Nanobody variants against Rab-34

The target is Ras-related protein Rab-34, a small GTPase of the Rab family. The site combines helices, a short stretch of strand and neighbouring loops.

Target sequence: MNILAPVRRDRVLAELPQCLRKEAALHVRKDFHPRVTCACQEHRTGTVGFKISKVIVVGDLSVGKTCLINRFCKDTFDKNYKATIGVDFEMERFEVLGVPFSLQLWDPAGQERFKCIASTYYRGAQAIIIVFNLNDVASLEHTRQWLADALKENDPASVLLFLVGSKKDLSTPAQYALMEKDALKVAQEIKAEYWAVSSLTGENVREFFFRVAALTFEANVLAELEKSGARRIGDVVRECLSGRGWQGARGPSGPCCTSVPCFFRHQQ

Starting nanobody: QLQLVESGGGLVQAGGSMRLSCAASGTIDPKAMGWHRQAPGKQRELVAKIFSFVPQYDDSVKGRFTISRDNTKNTVYLQMNSLKVEDTAVYYCAAWVRDYGVTTYWGQGTQVTVSS

Computed backbone of the complex, before any changes:
């Protein structure tokens, strides 16, 4: 029996959240990929849903990784940061394009070394959030090594990378503008999407995690469609796109869109 | 569109060295580039991949192979040292382009044969 809490109303996503800065974004498209939209409509007809994206958070001890996660997941800021023992994660439930979806946010608990669990922490991540302190240049420089370590167990071609500047509330506008320039260069070098946030004020925290959820969801759906050889359900094409199969062609335009209303329509 | 052209394959004696090159042409800047290999009767397997400044290697080639990328020529290189007969395969250049998801582009492959 599944006893999960209901999805919060503000965790229902129908469109892609925007990036913070176009100069360092994974992409600037406003809409989900059409294949993703169509697959999500077919979810209720037999498509195996994917349910969880593992998202790991890395960065120097004092950059506020746990506070960032807590601000989003618990809608709180805890000034008395407490190191956790071992590895913990938080689950945040969403509904994306009508499909239940969860972010599994892994927190290293501020420990400098997780030798006995290091590979397990990194392995299988769909996204890596590299956090630095907007008021600490060294923490930005260290992000390169954090990336290299995280990629030991992950495919850099498929994993989504985010570079997040924390503690924006502590920067004057002039200080922020200067640090942002350097951070954008690093983000472009490592092909990551840049965000600046404040766990204290909540600035950009919700928007950031909504973007992570949407992008990891889209990537997971596309990867699953690719594994199933274009059309897991039959290429089927048994919807409004095309029919299935080794037998005659399917009708056009018909009700494939009716029973599975999608824009590729058709039962072939 | 992205085209990948490999060069540098051939016959080499065990213990020797060889350098493969792969030039990418077109308007697309791949997120990562690398090499796979396929020995007769086996599945294609990743050998090395480079993303930004971060290389990844299959365990069987760590310490012997080095991947590097020259962004000015949009070319990736695989330096193969201490070659073994087991390294004999067709080596395929690969490029990974992110759009909505990840699209993989492949070269035509170049034969590497290591004689004992």
């Amino acid at each position: 029996m599944n006893i999960l809490a209901p999805v919060r109303r503000d965790r229902v996503l129908a469109e892609l959240p925007q990036c913070l800065r176009k100069e360092a974004a994974l992409h600037v498209r406003k809409d989900f990929h059409p294949r993703v939209t169509c697959a999500c409509q077919e979810h209720r007809t037999g498509t195996v849903g994917f349910k969880i994206s593992k998202v790991i958070v890395v960065g120097d001890l004092s950059v506020g990784k746990t506070c960032l996660i807590n601000r989003f997941c618990k809608d709180t800021f805890d000034k008395n940061y407490k190191a956790t023992i071992g590895v913990d994660f938080e689950m945040e439930r969403f509904e994306v394009l009508g499909v239940p979806f969860s972010l599994q946010l892994w927190d290293p608990a501020g420990q400098e070394r997780f030798k006995c669990i290091a590979s397990t922490y990194y392995r299988g991540a769909q996204a890596i959030i590299i956090v630095f302190n907007l008021n600490d240049v060294a923490s930005l420089e260290h992000t390169r090594q954090w990336l290299a370590d995280a990629l030991k167990e992950n495919d850099p071609a498929s994993v989504l990378l985010f570079l997040v500047g924390s503690k924006k509330d502590l920067s004057t506008p002039a200080q922020y503008a200067l640090m942002e320039k350097d951070a954008l260069k690093v983000a472009q070098e490592i092909k990551a999407e840049y965000w600046a946030v404040s766990s204290l004020t909540g600035e950009n925290v919700r928007e950031f995690f909504f973007r992570v959820a949407a992008l990891t969801f889209e990537a997971n759906v596309l990867a699953e469609l690719e594994k199933s050889g274009a059309r897991r359900i039959g290429d089927v094409v048994r919807e409004c796109l095309s029919g299935r199969g080794w037998q005659g062609a399917r009708g056009p335009s018909g009700p494939c869109c009716t029973s599975v209303p999608c824009f590729f329509r058709h039962q072939q | 569109q992205l085209q990948l052209v490999e060069s540098g394959g051939g016959l080499v004696q065990a213990g020797g060295s060889m350098r493969l090159s792969c030039a990418a042409s077109g308007t697309i800047d791949p997120k990562a580039m690398g090499w796979h290999r396929q020995a007769p009767g086996k599945q294609r397997e990743l050998v090395a991949k480079i993303f930004s400044f971060v290389p990844q290697y299959d365990d069987s080639v760590k310490g012997r192979f080095t991947i590097s990328r020259d962004n000015t020529k949009n070319t990736v290189y695989l330096q193969m040292n201490s070659l073994k007969v087991e390294d004999t395969a067709v080596y395929y250049c690969a490029a990974w382009v992110r759009d909505y998801g990840v699209t993989t582009y492949w070269g035509q492959g170049t034969q590497v044969t290591v004689s004992s």

Numbering runs sequentially along each chain and follows no antibody scheme. Every structure and binding effect here is predicted by computation, not measured.

At the start, the binder's CDR2 lies against the target's helical residues R144, L147, A148, L151, E189 and I190. CDR1 reaches target K191, and CDR3 extends to target R29 and H33. All three CDRs meet the target loop from N154 to V159. Each candidate is a single edit of the baseline, the best design so far.

If you change F to Y at position 51, in CDR2, predicted binding stays about where it was. Tyrosine keeps the phenylalanine's contacts with target L151, P156, L161, I190 and K191, adds L147, and hydrogen bonds to the backbone of I190 and K191. Binder K31, however, loses its hydrogen bond to the target's P156 backbone, and binder R69 comes near the similarly positive target K191. These changes may cancel. The baseline stands.

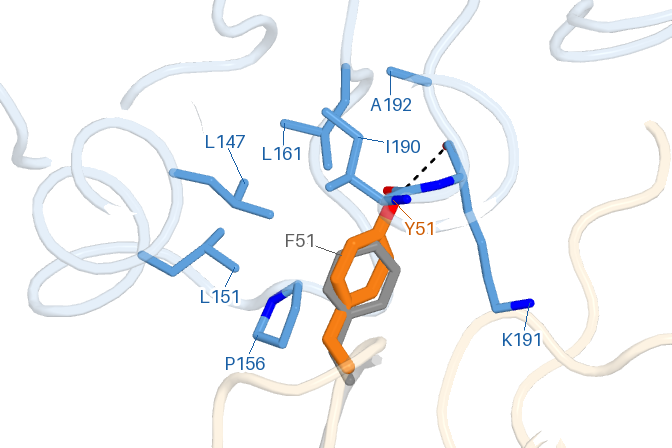
F to Y at position 51, with the old side chain gray, the new one orange, and target residues including L151, I190 and K191 blue. These views use one predicted model apiece and draw its polar contacts as dashes; the description keeps to bonds found in a majority of the models.

Computed for F to S at position 51: essentially unaltered binding. The small serine only grazes target L151 and P156, while binder A32 picks up target A157, and binder K31 and R69 change as before. Losing so much packing at so little cost suggests that the ring contributes less than its contacts imply. F51 stays.

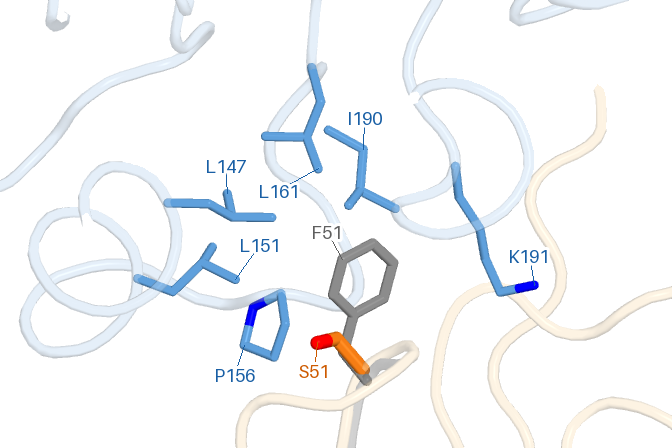
F to S at position 51, among target L151, P156, L161 and I190.

When F to A at position 53 is introduced into the baseline, predicted binding is greatly weakened. This CDR2 phenylalanine rests on target R144 and L147, and with alanine the model cannot place the binder reliably. The ring may anchor CDR2 to that helix, though there are no dependable new contacts to inspect. The edit is dropped.

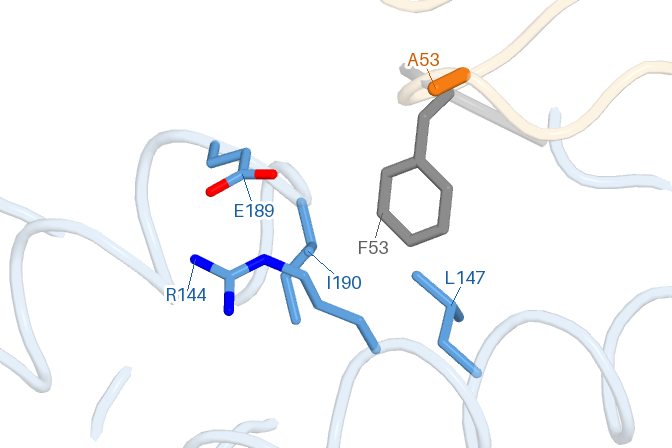
F to A at position 53, beside target R144, L147, E189 and I190.

If the binder undergoes G to I at position 101, in CDR3, its complex with the target is expected to form more readily. Glycine hardly reaches target L222, whereas isoleucine lies against target E226. The side chain probably helps by covering more of this helix, and may also restrain the loop. This candidate becomes the baseline.

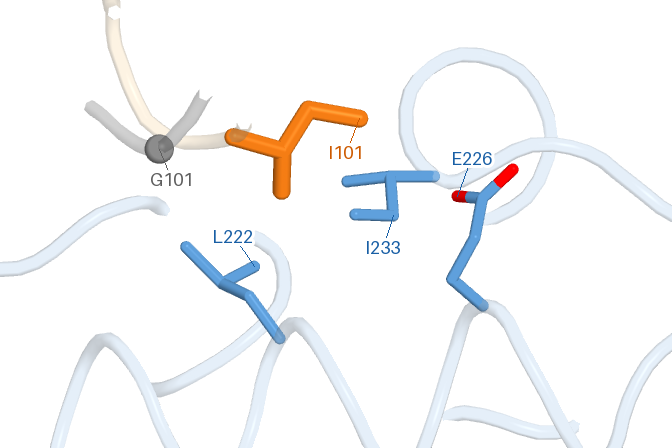
G to I at position 101, with target L222, E226 and I233.

If V to F is made at position 102, also in CDR3, the binder is predicted to bind worse. Valine fits against target A157 and S158. Phenylalanine keeps only A157, and binder K49 stops packing against target P156. The ring may be too bulky to settle beside this loop, and V102 is retained.

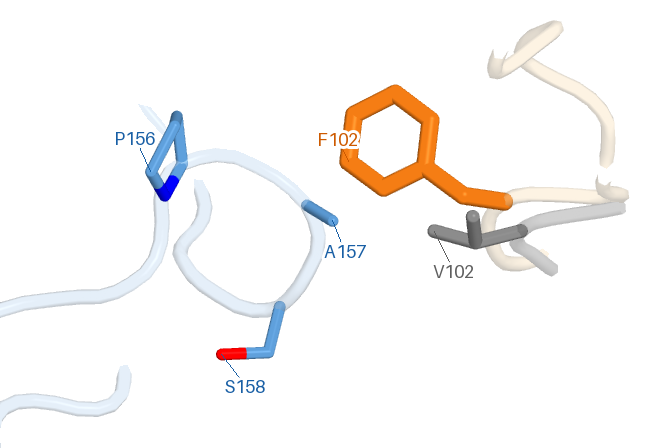
V to F at position 102, with the old binder laid onto the new pose near target P156, A157 and S158.

If you change F to I at position 53, predicted binding goes down sharply. In this baseline the ring touches target R144, L147 and E189, but isoleucine reaches only R144. The binder shifts, its K49 losing packing with target P156 and its Q56 losing a hydrogen bond to the target's N154 backbone. Hydrophobicity alone seems a poor substitute for a broad, flat ring. The baseline holds.

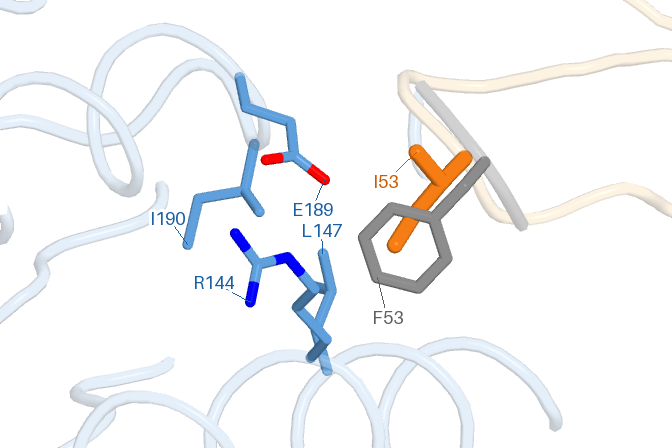
F to I at position 53, near target R144, L147 and E189.

Computed for Y to R at position 100, in CDR3: tighter binding. Tyrosine hydrogen bonds to target R29 and touches H33, E218 and L222. Arginine lies along target H27, R29 and H33, forms a salt bridge with E218 and hydrogen bonds to the D31 backbone. These polar gains apparently outweigh having its positive charge near target R29. R100 joins I101 in the baseline.

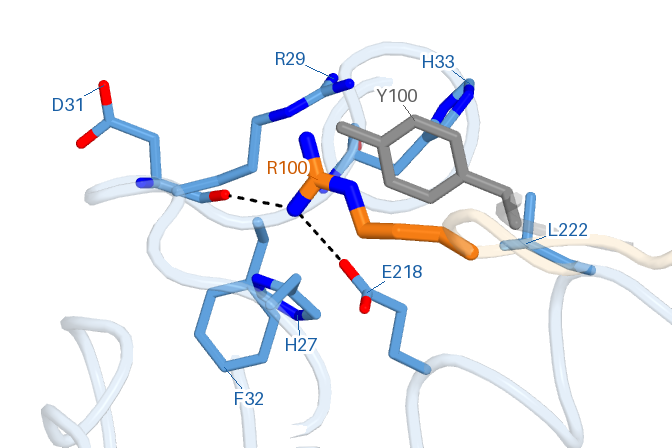
Y to R at position 100, among target H27, R29, D31, H33 and E218.

When D to W at position 29 is introduced into CDR1, modelled binding is weakened. The aspartate forms a salt bridge with target K191, while tryptophan finds no lasting partner on the target. An uncompensated loss of the charge pair is the likely cost. The binder keeps D29.

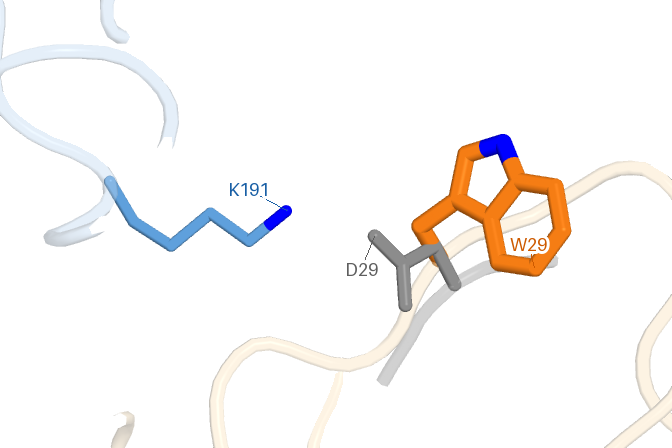
D to W at position 29, next to target K191.

If the baseline, now carrying R100, undergoes F to I at position 53, the complex is expected to form less readily. The ring's contacts with target R144 and L147 disappear, and isoleucine makes no stable ones of its own. Neighbouring binder S52 also loses its hydrogen bond to the target's E189 backbone, suggesting again that the ring helps seat CDR2. F53 remains.

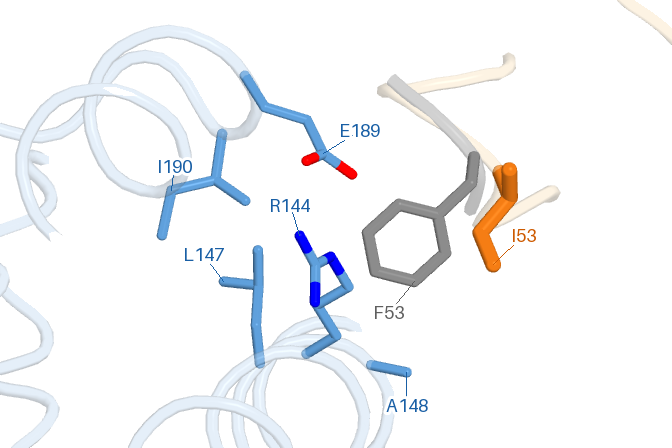
F to I at position 53, with target R144, L147, A148 and E189.

If R to L is made at position 100, the binder is predicted to bind far worse. Leucine touches only target H33, giving up the E218 salt bridge, the D31 backbone hydrogen bond and the packing with H27 and R29. A shorter, nonpolar side chain appears ill suited to this polar patch. The baseline keeps arginine.

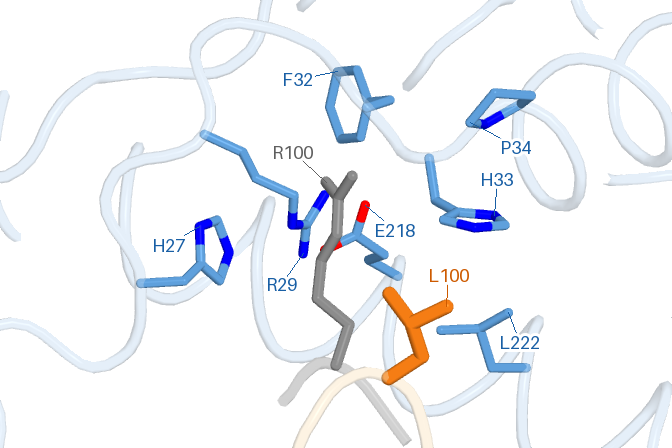
R to L at position 100, among target H27, R29, H33 and E218.

If you change F to A at position 51, predicted binding hardly moves. Of the ring's target partners, alanine retains only P156. Binder D29 gains packing against target K191, and binder K31 loses its bond to the target's P156 backbone. As with serine, the ring looks dispensable, but the edit is not carried forward.

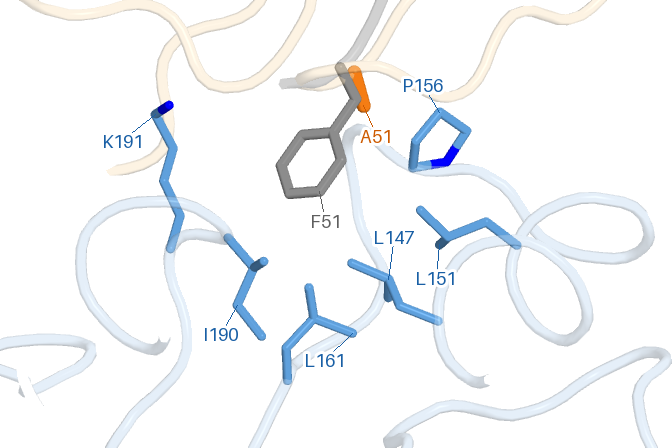
F to A at position 51, facing target L151, P156, L161 and I190.

Computed for K to Y at position 31, in CDR1: much the same binding. Lysine hydrogen bonds to the backbone of target P156 and V159, whereas tyrosine simply leans on P156 and K191. Binder R98 trades its bond to the target's S158 backbone for bonds to those of P156, A157 and V159. That rearrangement may compensate, even though binder K49 and W96 lose packing against the same loop. K31 stays.

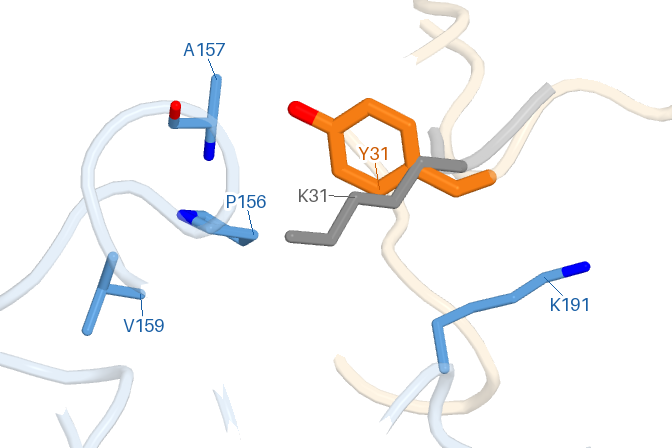
K to Y at position 31, beside target P156, A157, V159 and K191.

When F to L at position 51 is introduced, predicted binding is improved. Leucine keeps target L151, P156 and I190 and lets go of L161 and K191, while binder V54 now reaches target L147. A medium-sized aliphatic side chain may preserve useful packing while letting CDR2 settle better, although the contacts alone do not establish this. L51 enters the baseline.

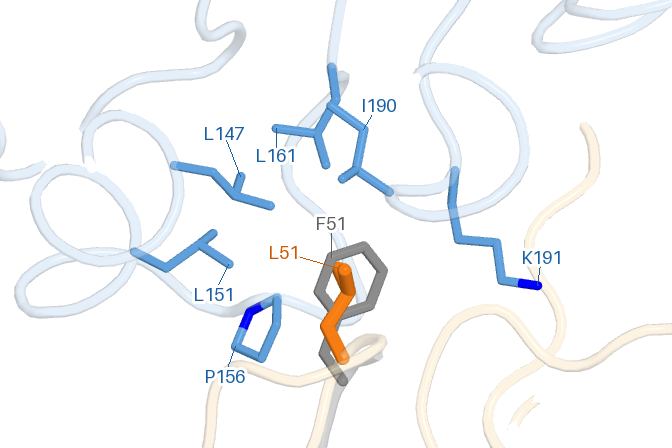
F to L at position 51, among target L147, L151, P156 and I190.

If the binder undergoes V to I at position 102, the complex is expected to form about as readily. Isoleucine holds on to target S158 but loses A157, and binder I101 gains contact with target H33. This modestly larger side chain, branched like valine, seems to be tolerated. The baseline is unchanged.

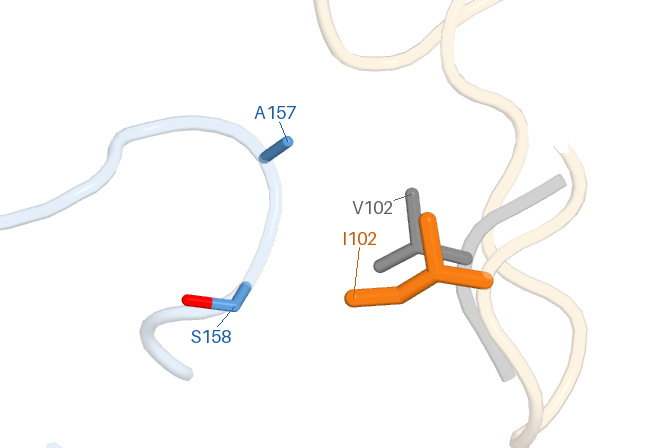
V to I at position 102, against target A157 and S158.

If V to Y is made at position 102, the binder is predicted to bind less well. Like phenylalanine, tyrosine keeps target A157 and loses S158. Binder I101 gains target H33 but leaves L222, its partner in this baseline. Since isoleucine also sheds a loop contact without penalty, ring bulk or the particular loss of S158 is the likelier cause. The edit is set aside.

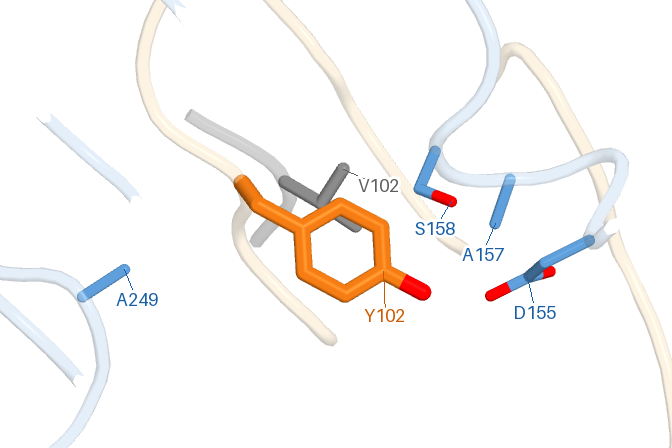
V to Y at position 102, near target D155, A157 and S158.

If you change F to Y at position 53, predicted binding stays roughly level. Tyrosine preserves the ring's current contacts with target R144 and E189, adds I190 and hydrogen bonds to the R144 backbone. The shared aromatic ring seems to be what matters, and the new bond may only repay the cost of taking the hydroxyl out of water. F53 is kept.

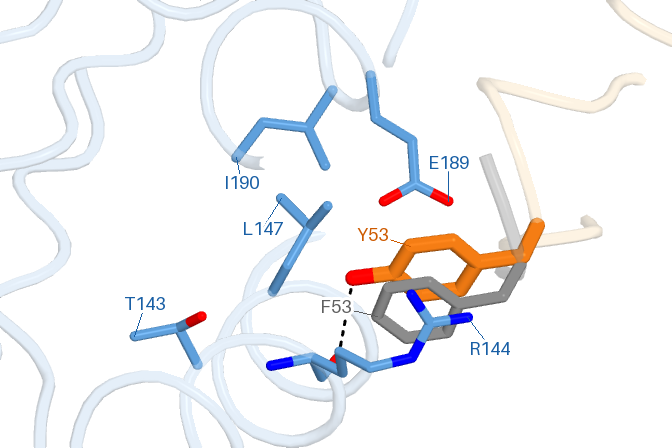
F to Y at position 53, beside target R144, E189 and I190.

The best design overall carries F to L at position 51, Y to R at position 100 and G to I at position 101. Its interface is modelled with confidence, and its predicted binding is far better than that of the start.

Final nanobody: QLQLVESGGGLVQAGGSMRLSCAASGTIDPKAMGWHRQAPGKQRELVAKILSFVPQYDDSVKGRFTISRDNTKNTVYLQMNSLKVEDTAVYYCAAWVRDRIVTTYWGQGTQVTVSS

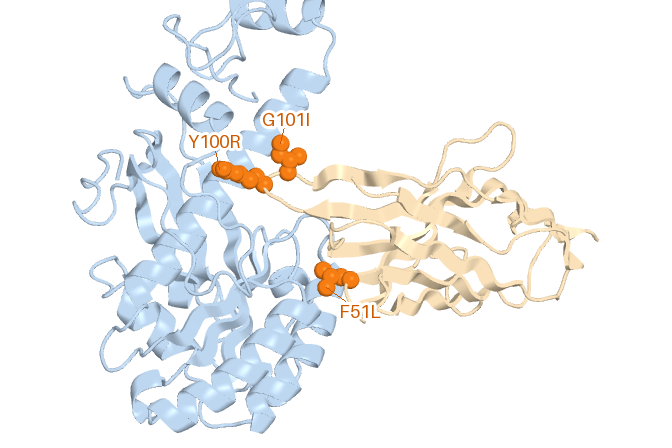
The whole final complex, with the target pale blue, the binder pale orange and the changed side chains L51, R100 and I101 as orange spheres.

Against Rab-34, the predictions favor an aromatic ring, F or Y, at binder position 53 beside target R144, and arginine at position 100 to reach target E218 and the D31 backbone. The largest losses come at these two positions, from alanine or isoleucine at 53 and leucine at 100. The predictions also favor isoleucine over glycine at 101, by the target helix bearing L222 and E226, and aspartate over tryptophan at 29, opposite target K191. At 102 they favor a compact branched side chain, V or I, and argue against an aromatic ring.

Binder position 51 accepts both small and aromatic residues, with leucine the best of those tried against target L151, P156 and I190, and position 31 accepts lysine or tyrosine. Extra contacts alone are a poor guide here: tyrosine at 51 or 53 adds hydrogen bonds to the target backbone without improving predicted binding.